Redesigning a helical minibinder against a bacterial helix-turn-helix protein, round by round

The target was a helix-turn-helix protein from Bacteria, possibly a single domain of a longer chain. Proteins with this fold commonly bind DNA. The binder was a 71-residue minibinder. Every structure and every outcome below was computed, not measured in a laboratory, so whether any of these designs truly binds is unknown.

Target sequence: MRNICEKFGDNVRKFRSKMKLSQEELAGRCELHRTYISAVERGLRSVSLKNIEILARELKIEIYQLFIFEEEKNDE
Starting binder sequence: MSKEEVLRMIAEKILRKLLENPPSPDQLEKIREEFEEEVEKFIEEYGDPDEEFIEEVKEIADFIFEAFKDN

Backbone model:
């Protein structure tokens, strides 16, 4: 079973890709470094509450959507 | 109640409360206790949801509370 940081990171990557943003572009919008975004997406670091809010805002989603972990999808 | 609906409720209750009125460390502990009580009531009300799902919900809550405590 993957840990919560990995599940959260998968969602960040998913929503970033839907918006067609690079890690660098998302990092710039959040005023964060690209390596931070990369580490978050890979589940290598936790995220502060403030940064969770910023990520949701810049990804144009609600915060709770980052916590809906889908393990099996029929199509994408 | 679906997994998504439960997560939406939890995220909205916890995050709204923490973001709108940032608690002191003492108040944070009380909020955590209240959240755990709400999870217990949810389980009693809707029978026995999948125990793995309940653990996942508690992990998400812990993640959110730890993110708030982080410097």
């Amino acid at each position: 079973m993957r840990n919560i940081c990995e599940k959260f990171g998968d969602n960040v990557r998913k929503f970033r890709s839907k918006m067609k943003l690079s890690q660098e572009e998302l990092a710039g919008r959040c005023e964060l470094h690209r390596t931070y975004i990369s580490a978050v997406e890979r589940g290598l670091r936790s995220v502060s509450l403030k940064n969770i809010e910023i990520l949701a805002r810049e990804l144009k989603i609600e915060i709770y959507q980052l916590f809906i972990f889908e393990e099996e999808k029929n199509d994408e | 109640m679906s997994k998504e609906e439960v997560l939406r409720m939890i995220a909205e209750k916890i995050l709204r409360k923490l973001l709108e009125n940032p608690p002191s460390p003492d108040q944070l502990e009380k909020i955590r206790e209240e959240f755990e009580e709400e999870v217990e009531k949810f389980i009693e009300e809707y029978g026995d949801p999948d125990e793995e799902f309940i653990e996942e919900v508690k992990e998400i809550a812990d993640f959110i509370f730890e993110a708030f405590k982080d410097n």

The site on the target combined a greasy patch (I4, F8, I52, F67) with neighbouring surfaces around L49, around I63 and Y64, and along the tail at I68 and F69. Charged residues, among them K7, E53 and E71, lay close by. The binder met this site with helix 1 and helix 3. On helix 3, F63 sat against the greasy patch. In each round, replacements were made in the working design, meaning the best design so far, and the result was compared with it.

Round 1. The replacements were E4A/I60A. On the binder, E4 in helix 1 lay against the target's I68, and I60 in helix 3 lay against F67 and F69. With the working design as the baseline, the pair was predicted to lower affinity for the target. Neither alanine was placed with confidence. Lost side-chain bulk beside greasy neighbours is a likely reason, though the two effects cannot be separated. The starting design remained the working design.

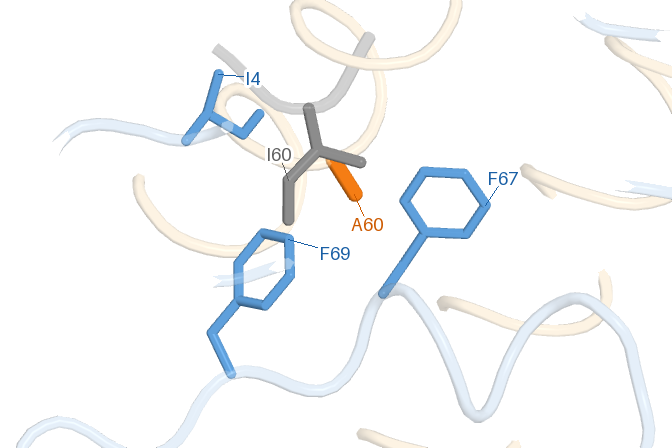
I60A on the binder, near target residues F67, F69 and I4, with the old side chain in gray, the new one in orange and the target in blue. Only one of the repeated predictions is pictured each time, with dashes for its possible hydrogen bonds; the text goes by what most predictions agree on, which may be fewer bonds.

Round 2. The replacements were F63Q/A67M, both in helix 3. F63 touched the target's I4, F8, I52 and F67; A67 touched S48 and L49 and shared a backbone-to-backbone H-bond with L49. The predicted effect on binding, judged against the working design, was a reduction. The model gave no reliable position for either new side chain. Glutamine's polarity probably suited the greasy patch poorly, but A67M may also have contributed. The working design was unchanged.

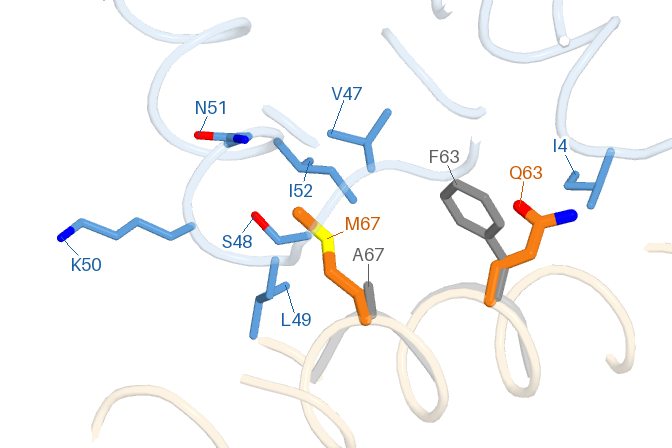
F63Q and A67M laid onto the earlier design's pose, near target residues I4, I52, S48 and L49.

Round 3. The single replacement was R8F. R8, in helix 1, rested against the target's Y64. In the R8F variant, recognition of the target was predicted to be poorer. Where F8 would sit remained uncertain. The change removed a positive charge beside an aromatic ring, which may explain the loss. The working design stayed in place.

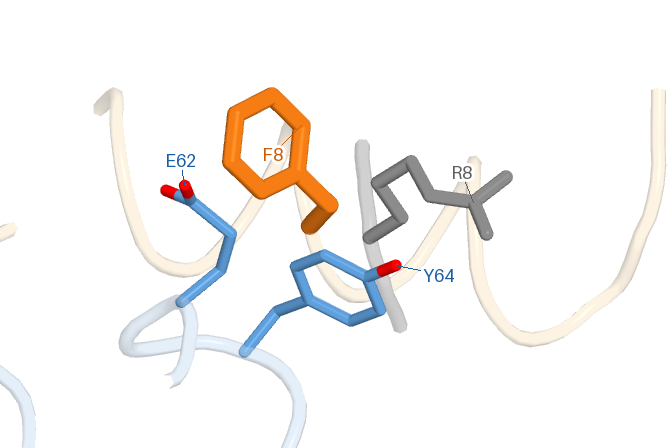
R8F on the binder, near target residues Y64 and E62.

Round 4. The replacements were R8L/A67V. R8 again started against Y64, and A67 against S48 and L49, with its backbone bonded to that of L49. With both replacements, the complex was expected to be less stable than the working design. Neither L8 nor V67 had a trustworthy placement. Loss of the charge at position 8 may have mattered, as may the added bulk at 67; the pair does not say which. Neither replacement was kept.

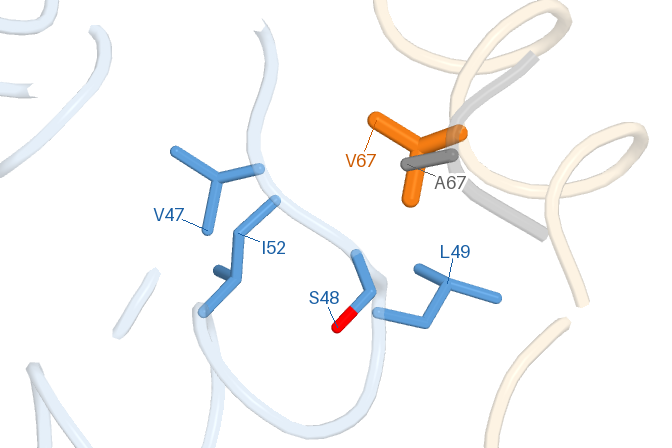
A67V on the binder, near target residues S48, L49, V47 and I52.

Round 5. The single replacement was F63R, which exchanged the ring against I4, F8, I52 and F67 for a long, charged side chain. The predicted consequence was weakened binding. R63 could not be positioned with confidence. A positive charge is a poor match for a greasy patch, and here no second replacement clouded the comparison. F63 stayed in the working design.

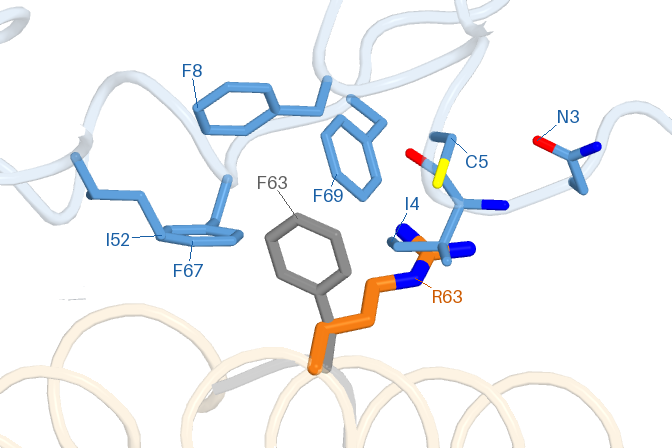
F63R laid onto the earlier design's pose, near target residues I4, F8, I52 and F67.

Round 6. The replacements were R8I/F63M. R8 lay on Y64, and F63 covered I4, F8, I52 and F67. Against the working design, the pair was predicted to lower affinity for the target. The positions of I8 and M63 were both unclear. Methionine is greasy but has no aromatic ring, which may be part of the cost; the lost charge at 8 may be another. The working design carried on as before.

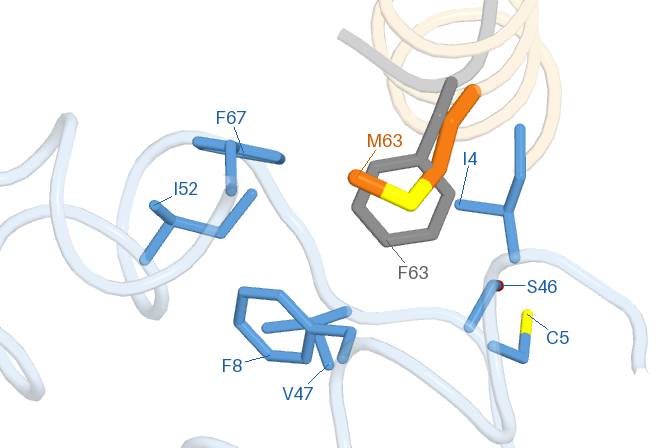
F63M on the binder, near target residues I4, F8, I52 and F67.

Round 7. The replacements were F63I/F68L. F63 held its place on the greasy patch, while F68, also in helix 3, touched the target's L49. The predicted effect on binding was a reduction. Neither replacement settled into a dependable position. Both exchanged an aromatic ring for a smaller aliphatic side chain, so lost contact surface is a reasonable inference. The working design was retained.

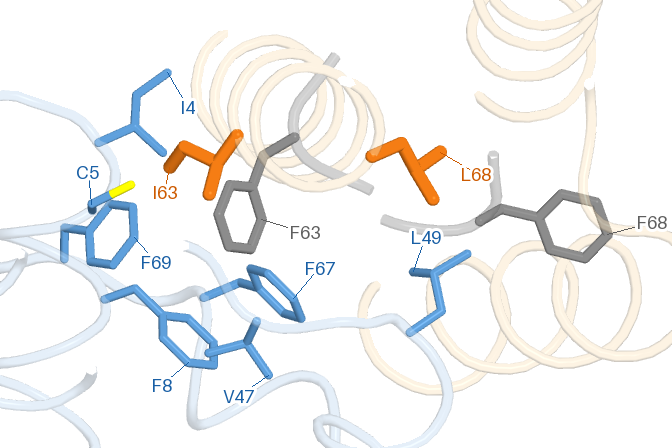
F63I and F68L on the binder, near target residues I4, F8, F67 and L49.

Round 8. The replacements were K3Y/F63L. K3, near the start of helix 1, made only slight contact with the target's F69; F63 lay on I4, F8, I52 and F67. Recognition of the target was predicted to be poorer than with the working design. The model was unsure of both Y3 and L63. Given how little K3 touched, the smaller, ringless side chain at 63 is the likelier cause, though this was not isolated. Neither replacement was carried forward.

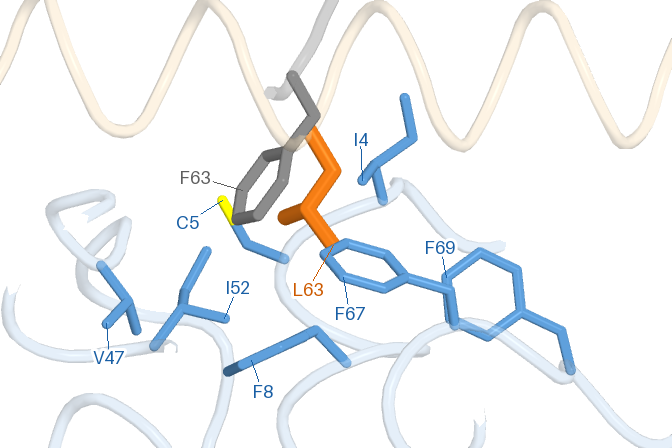
F63L on the binder, near target residues I4, F8, I52 and F67.

Round 9. The replacements were A11P/F63I. A11, in helix 1, touched Y64, and F63 touched the greasy patch. With both in place, the complex was expected to be less stable than before. Neither P11 nor I63 had a clear placement. Proline is poorly tolerated inside helices, which may have added to the loss of the ring at 63. The working design did not change.

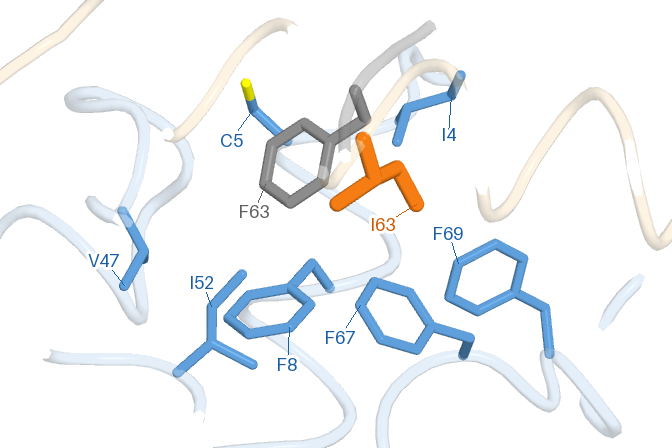
F63I on the binder, near target residues I4, F8, I52 and F67.

Round 10. The replacements were R8Y/I64V. R8 lay against Y64, and I64, in helix 3, against F67. Weakened binding was the predicted consequence. No firm position emerged for Y8 or V64. Tyrosine supplies a ring but not arginine's positive charge, a plausible reason for the loss, although the shorter valine may have played a part. R8 and I64 stayed.

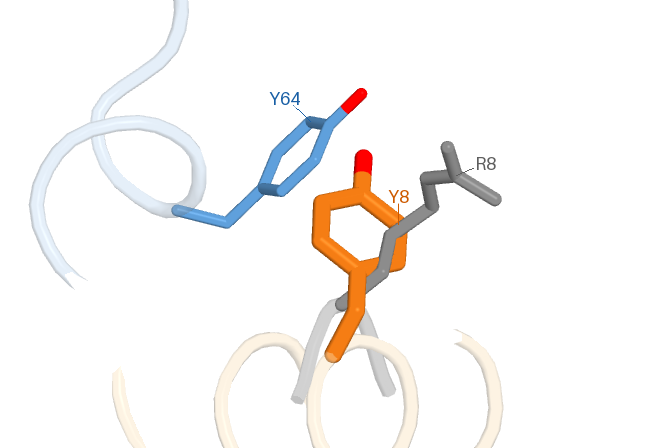
R8Y laid onto the earlier design's pose, near target residue Y64.

Round 11. The replacements were E4D/I60T. E4 touched I68, and I60 touched F67 and F69. Measured against the working design, the pair was predicted to lower affinity for the target. D4 and T60 were both left without a convincing placement. Threonine is smaller and more polar than isoleucine, so it probably suited the two aromatic neighbours less well; the share due to E4D is unknown. The working design was kept.

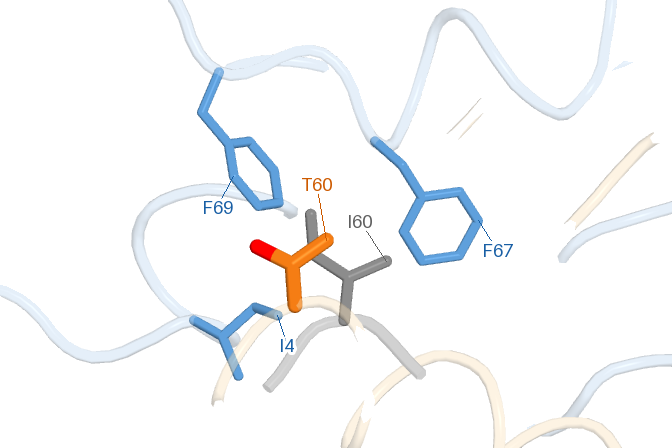
I60T on the binder, near target residues F67, F69 and I4.

Round 12. The single replacement was L7V, in helix 1, where L7 rested on the target's I68. The predicted effect on binding was a large improvement. V7 touched F67 as well as I68, and the binder's E56 no longer sat close to the like-charged E71. The wider greasy contact and the eased repulsion may both have helped. L7V was carried forward into a new working design.

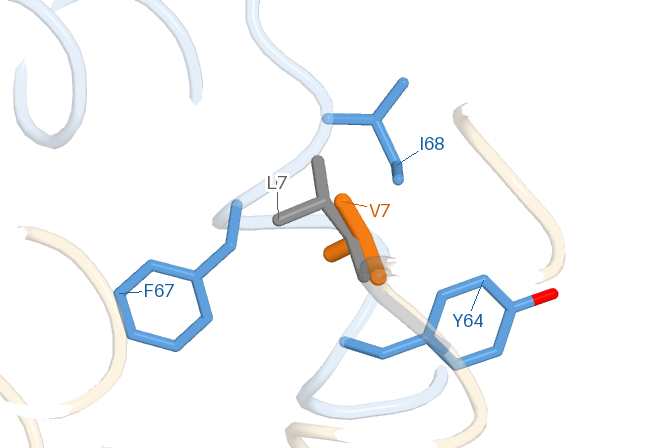
L7V on the binder, near target residues F67, I68 and Y64.

Round 13. The replacements were F63V/N71S. In the new working design, F63 touched C5 as well as I4, F8, I52 and F67, and the side chain of N71, at the end of the chain, made H-bonds to the backbone of L49 and K50. Recognition of the target was predicted to be much poorer. Neither V63 nor S71 was placed reliably. Valine is far smaller than phenylalanine and probably covered less of the patch, but N71S may share the blame. The L7V design remained the working design.

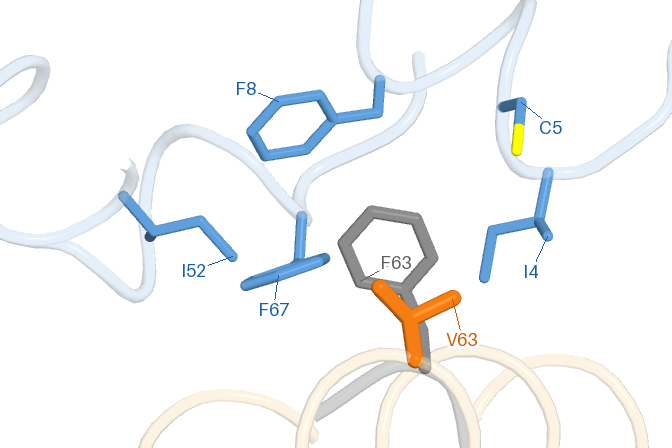
F63V laid onto the earlier design's pose, near target residues I4, C5, F8, I52 and F67.

Round 14. The replacements were F63K/F68L. F63 covered I4, C5, F8, I52 and F67, and F68 touched L49. The complex was expected to be far less stable than the working design. Both new side chains lacked a confident position. Lysine would bring a charge to a greasy surface, the most evident mismatch, though F68L was not tested apart from it. Both phenylalanines were retained.

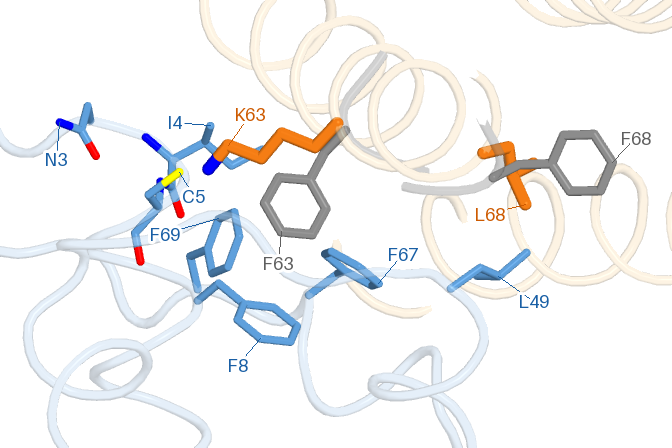
F63K and F68L laid onto the earlier design's pose, near target residues I4, C5, F8, F67 and L49.

Round 15. The replacements were L18A/F63Y. L18, in helix 1, touched L49; F63 sat on the greasy patch. Greatly weakened binding was the predicted consequence. A18 made no steady contact. Y63 kept I4, C5, F8 and F67, reached S46 and made an H-bond to the backbone of V47, but no longer touched I52. Elsewhere, E59 gained a salt bridge with K7, while N71 lost its H-bonds to L49 and K50. Those losses may have outweighed the gains. The working design was unchanged.

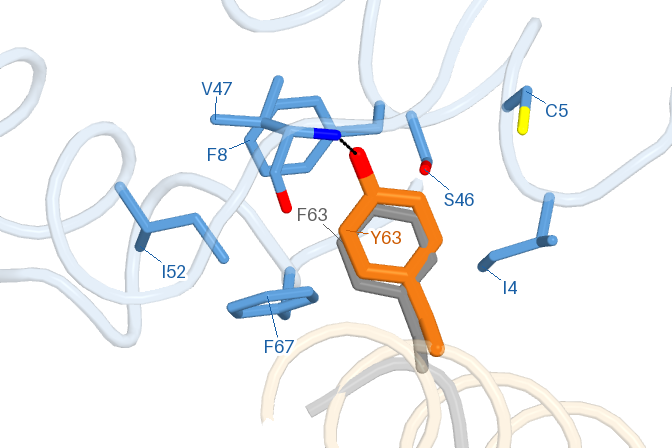
F63Y on the binder, near target residues I4, F8, S46, V47 and F67.

Round 16. The replacements were L15Y/A67Q. L15, in helix 1, touched L49 and I63; A67 touched S48 and L49, with its backbone bonded to that of L49. The pair was predicted to lower affinity for the target by a wide margin. The model could not fix Y15 or Q67 in place. Both new side chains are larger and more polar, so crowding or poor polarity matching is possible. Neither was kept.

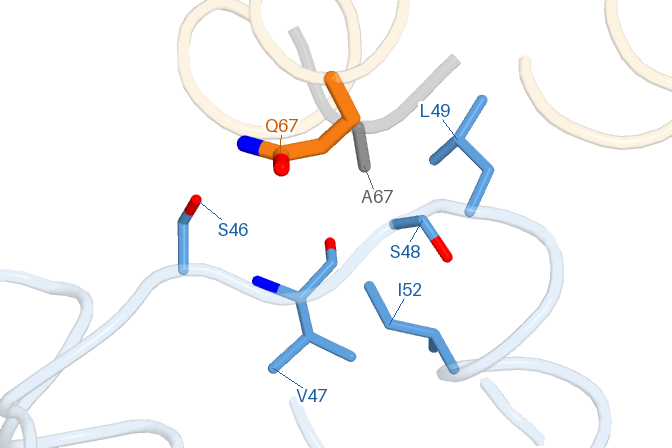
A67Q on the binder, near target residues S48, L49, V47 and S46.

Round 17. The replacements were I64L/N71Q. I64 touched F67, and N71 made side-chain H-bonds to the backbone of L49 and K50. The predicted effect on binding was an improvement. L64 still touched F67, while Q71 kept the H-bond to K50 but not the one to L49. These contacts do not explain the gain. Both replacements entered the working design.

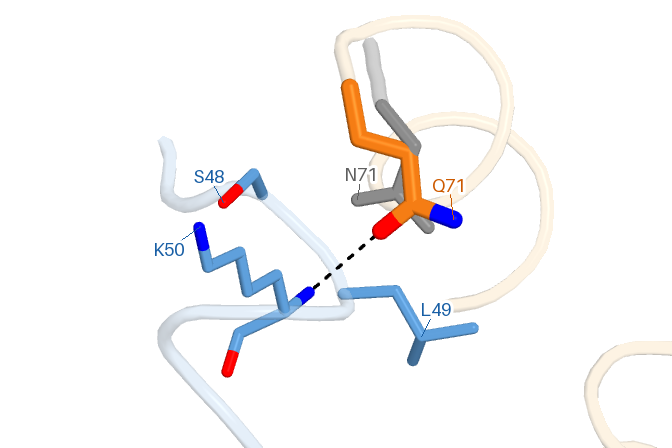
N71Q on the binder, near target residues L49, K50 and S48.

Round 18. The replacements were R8K/D70M. R8 touched Y64; D70, near the end of helix 3, only grazed S46 and S48. Recognition of the target was predicted to be better than with the working design. K8 kept both the positive charge and the contact with Y64, and M70 lay against S46, V47 and S48. That added contact is a plausible source of the gain, though the pair was not separated. Both replacements were carried forward.

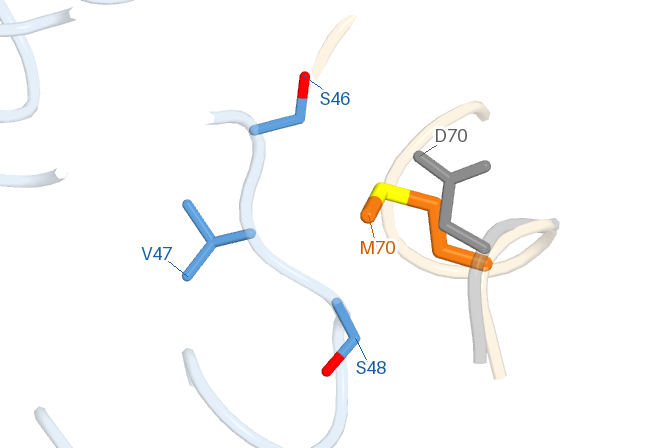
D70M on the binder, near target residues S46, V47 and S48.

The best design overall was therefore the one from round 18, carrying L7V, I64L, N71Q, R8K and D70M. It was predicted to bind far better than the start. Its modelled interface also showed a salt bridge between the binder's E56 and the target's K7.

Final binder sequence: MSKEEVVKMIAEKILRKLLENPPSPDQLEKIREEFEEEVEKFIEEYGDPDEEFIEEVKEIADFLFEAFKMQ

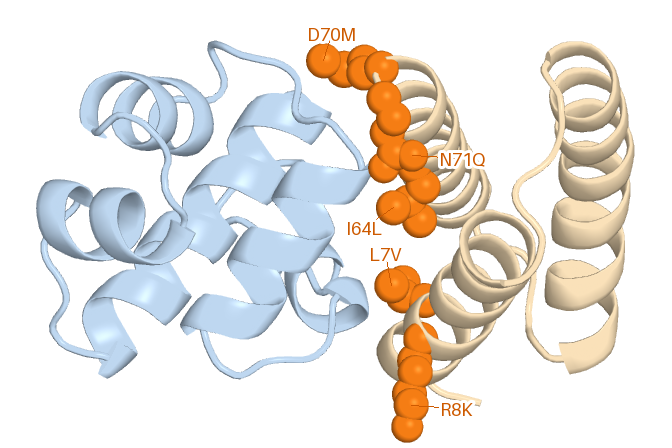
The whole final complex, with the target in pale blue, the binder in pale orange and the side chains that differ from the start as orange spheres.

What this target wants from a binder

The predictions favored a phenylalanine at position 63, set against I4, C5, F8, I52 and F67. Every replacement there lost, whether charged, polar, aliphatic or tyrosine, although only F63R was tested alone. Around it, greasy side chains suited F67 and its neighbours: isoleucine at 60, where alanine and threonine lost in pairs, and leucine at 64, which arrived in a winning pair.

On helix 1, valine at position 7 had the clearest support, since it was tested alone and brought a large predicted gain beside F67 and I68. Position 8, facing Y64, appeared to want a positive charge: phenylalanine lost alone, leucine, isoleucine and tyrosine lost in pairs, and lysine was kept in a winning pair.

Near L49, a small residue at 67 looked safest, as methionine, valine and glutamine all lost, each alongside another replacement. Leucines at 15 and 18 and phenylalanine at 68 were also best left alone, with the same doubt. At the end of the chain, methionine at 70 and glutamine at 71 were favored, but only as members of pairs.

The things to avoid were charge or polarity against the greasy patch, loss of the positive charge facing Y64, and extra bulk at 67. Proline within helix 1 also looked unwise, though it was tried only alongside a change at 63.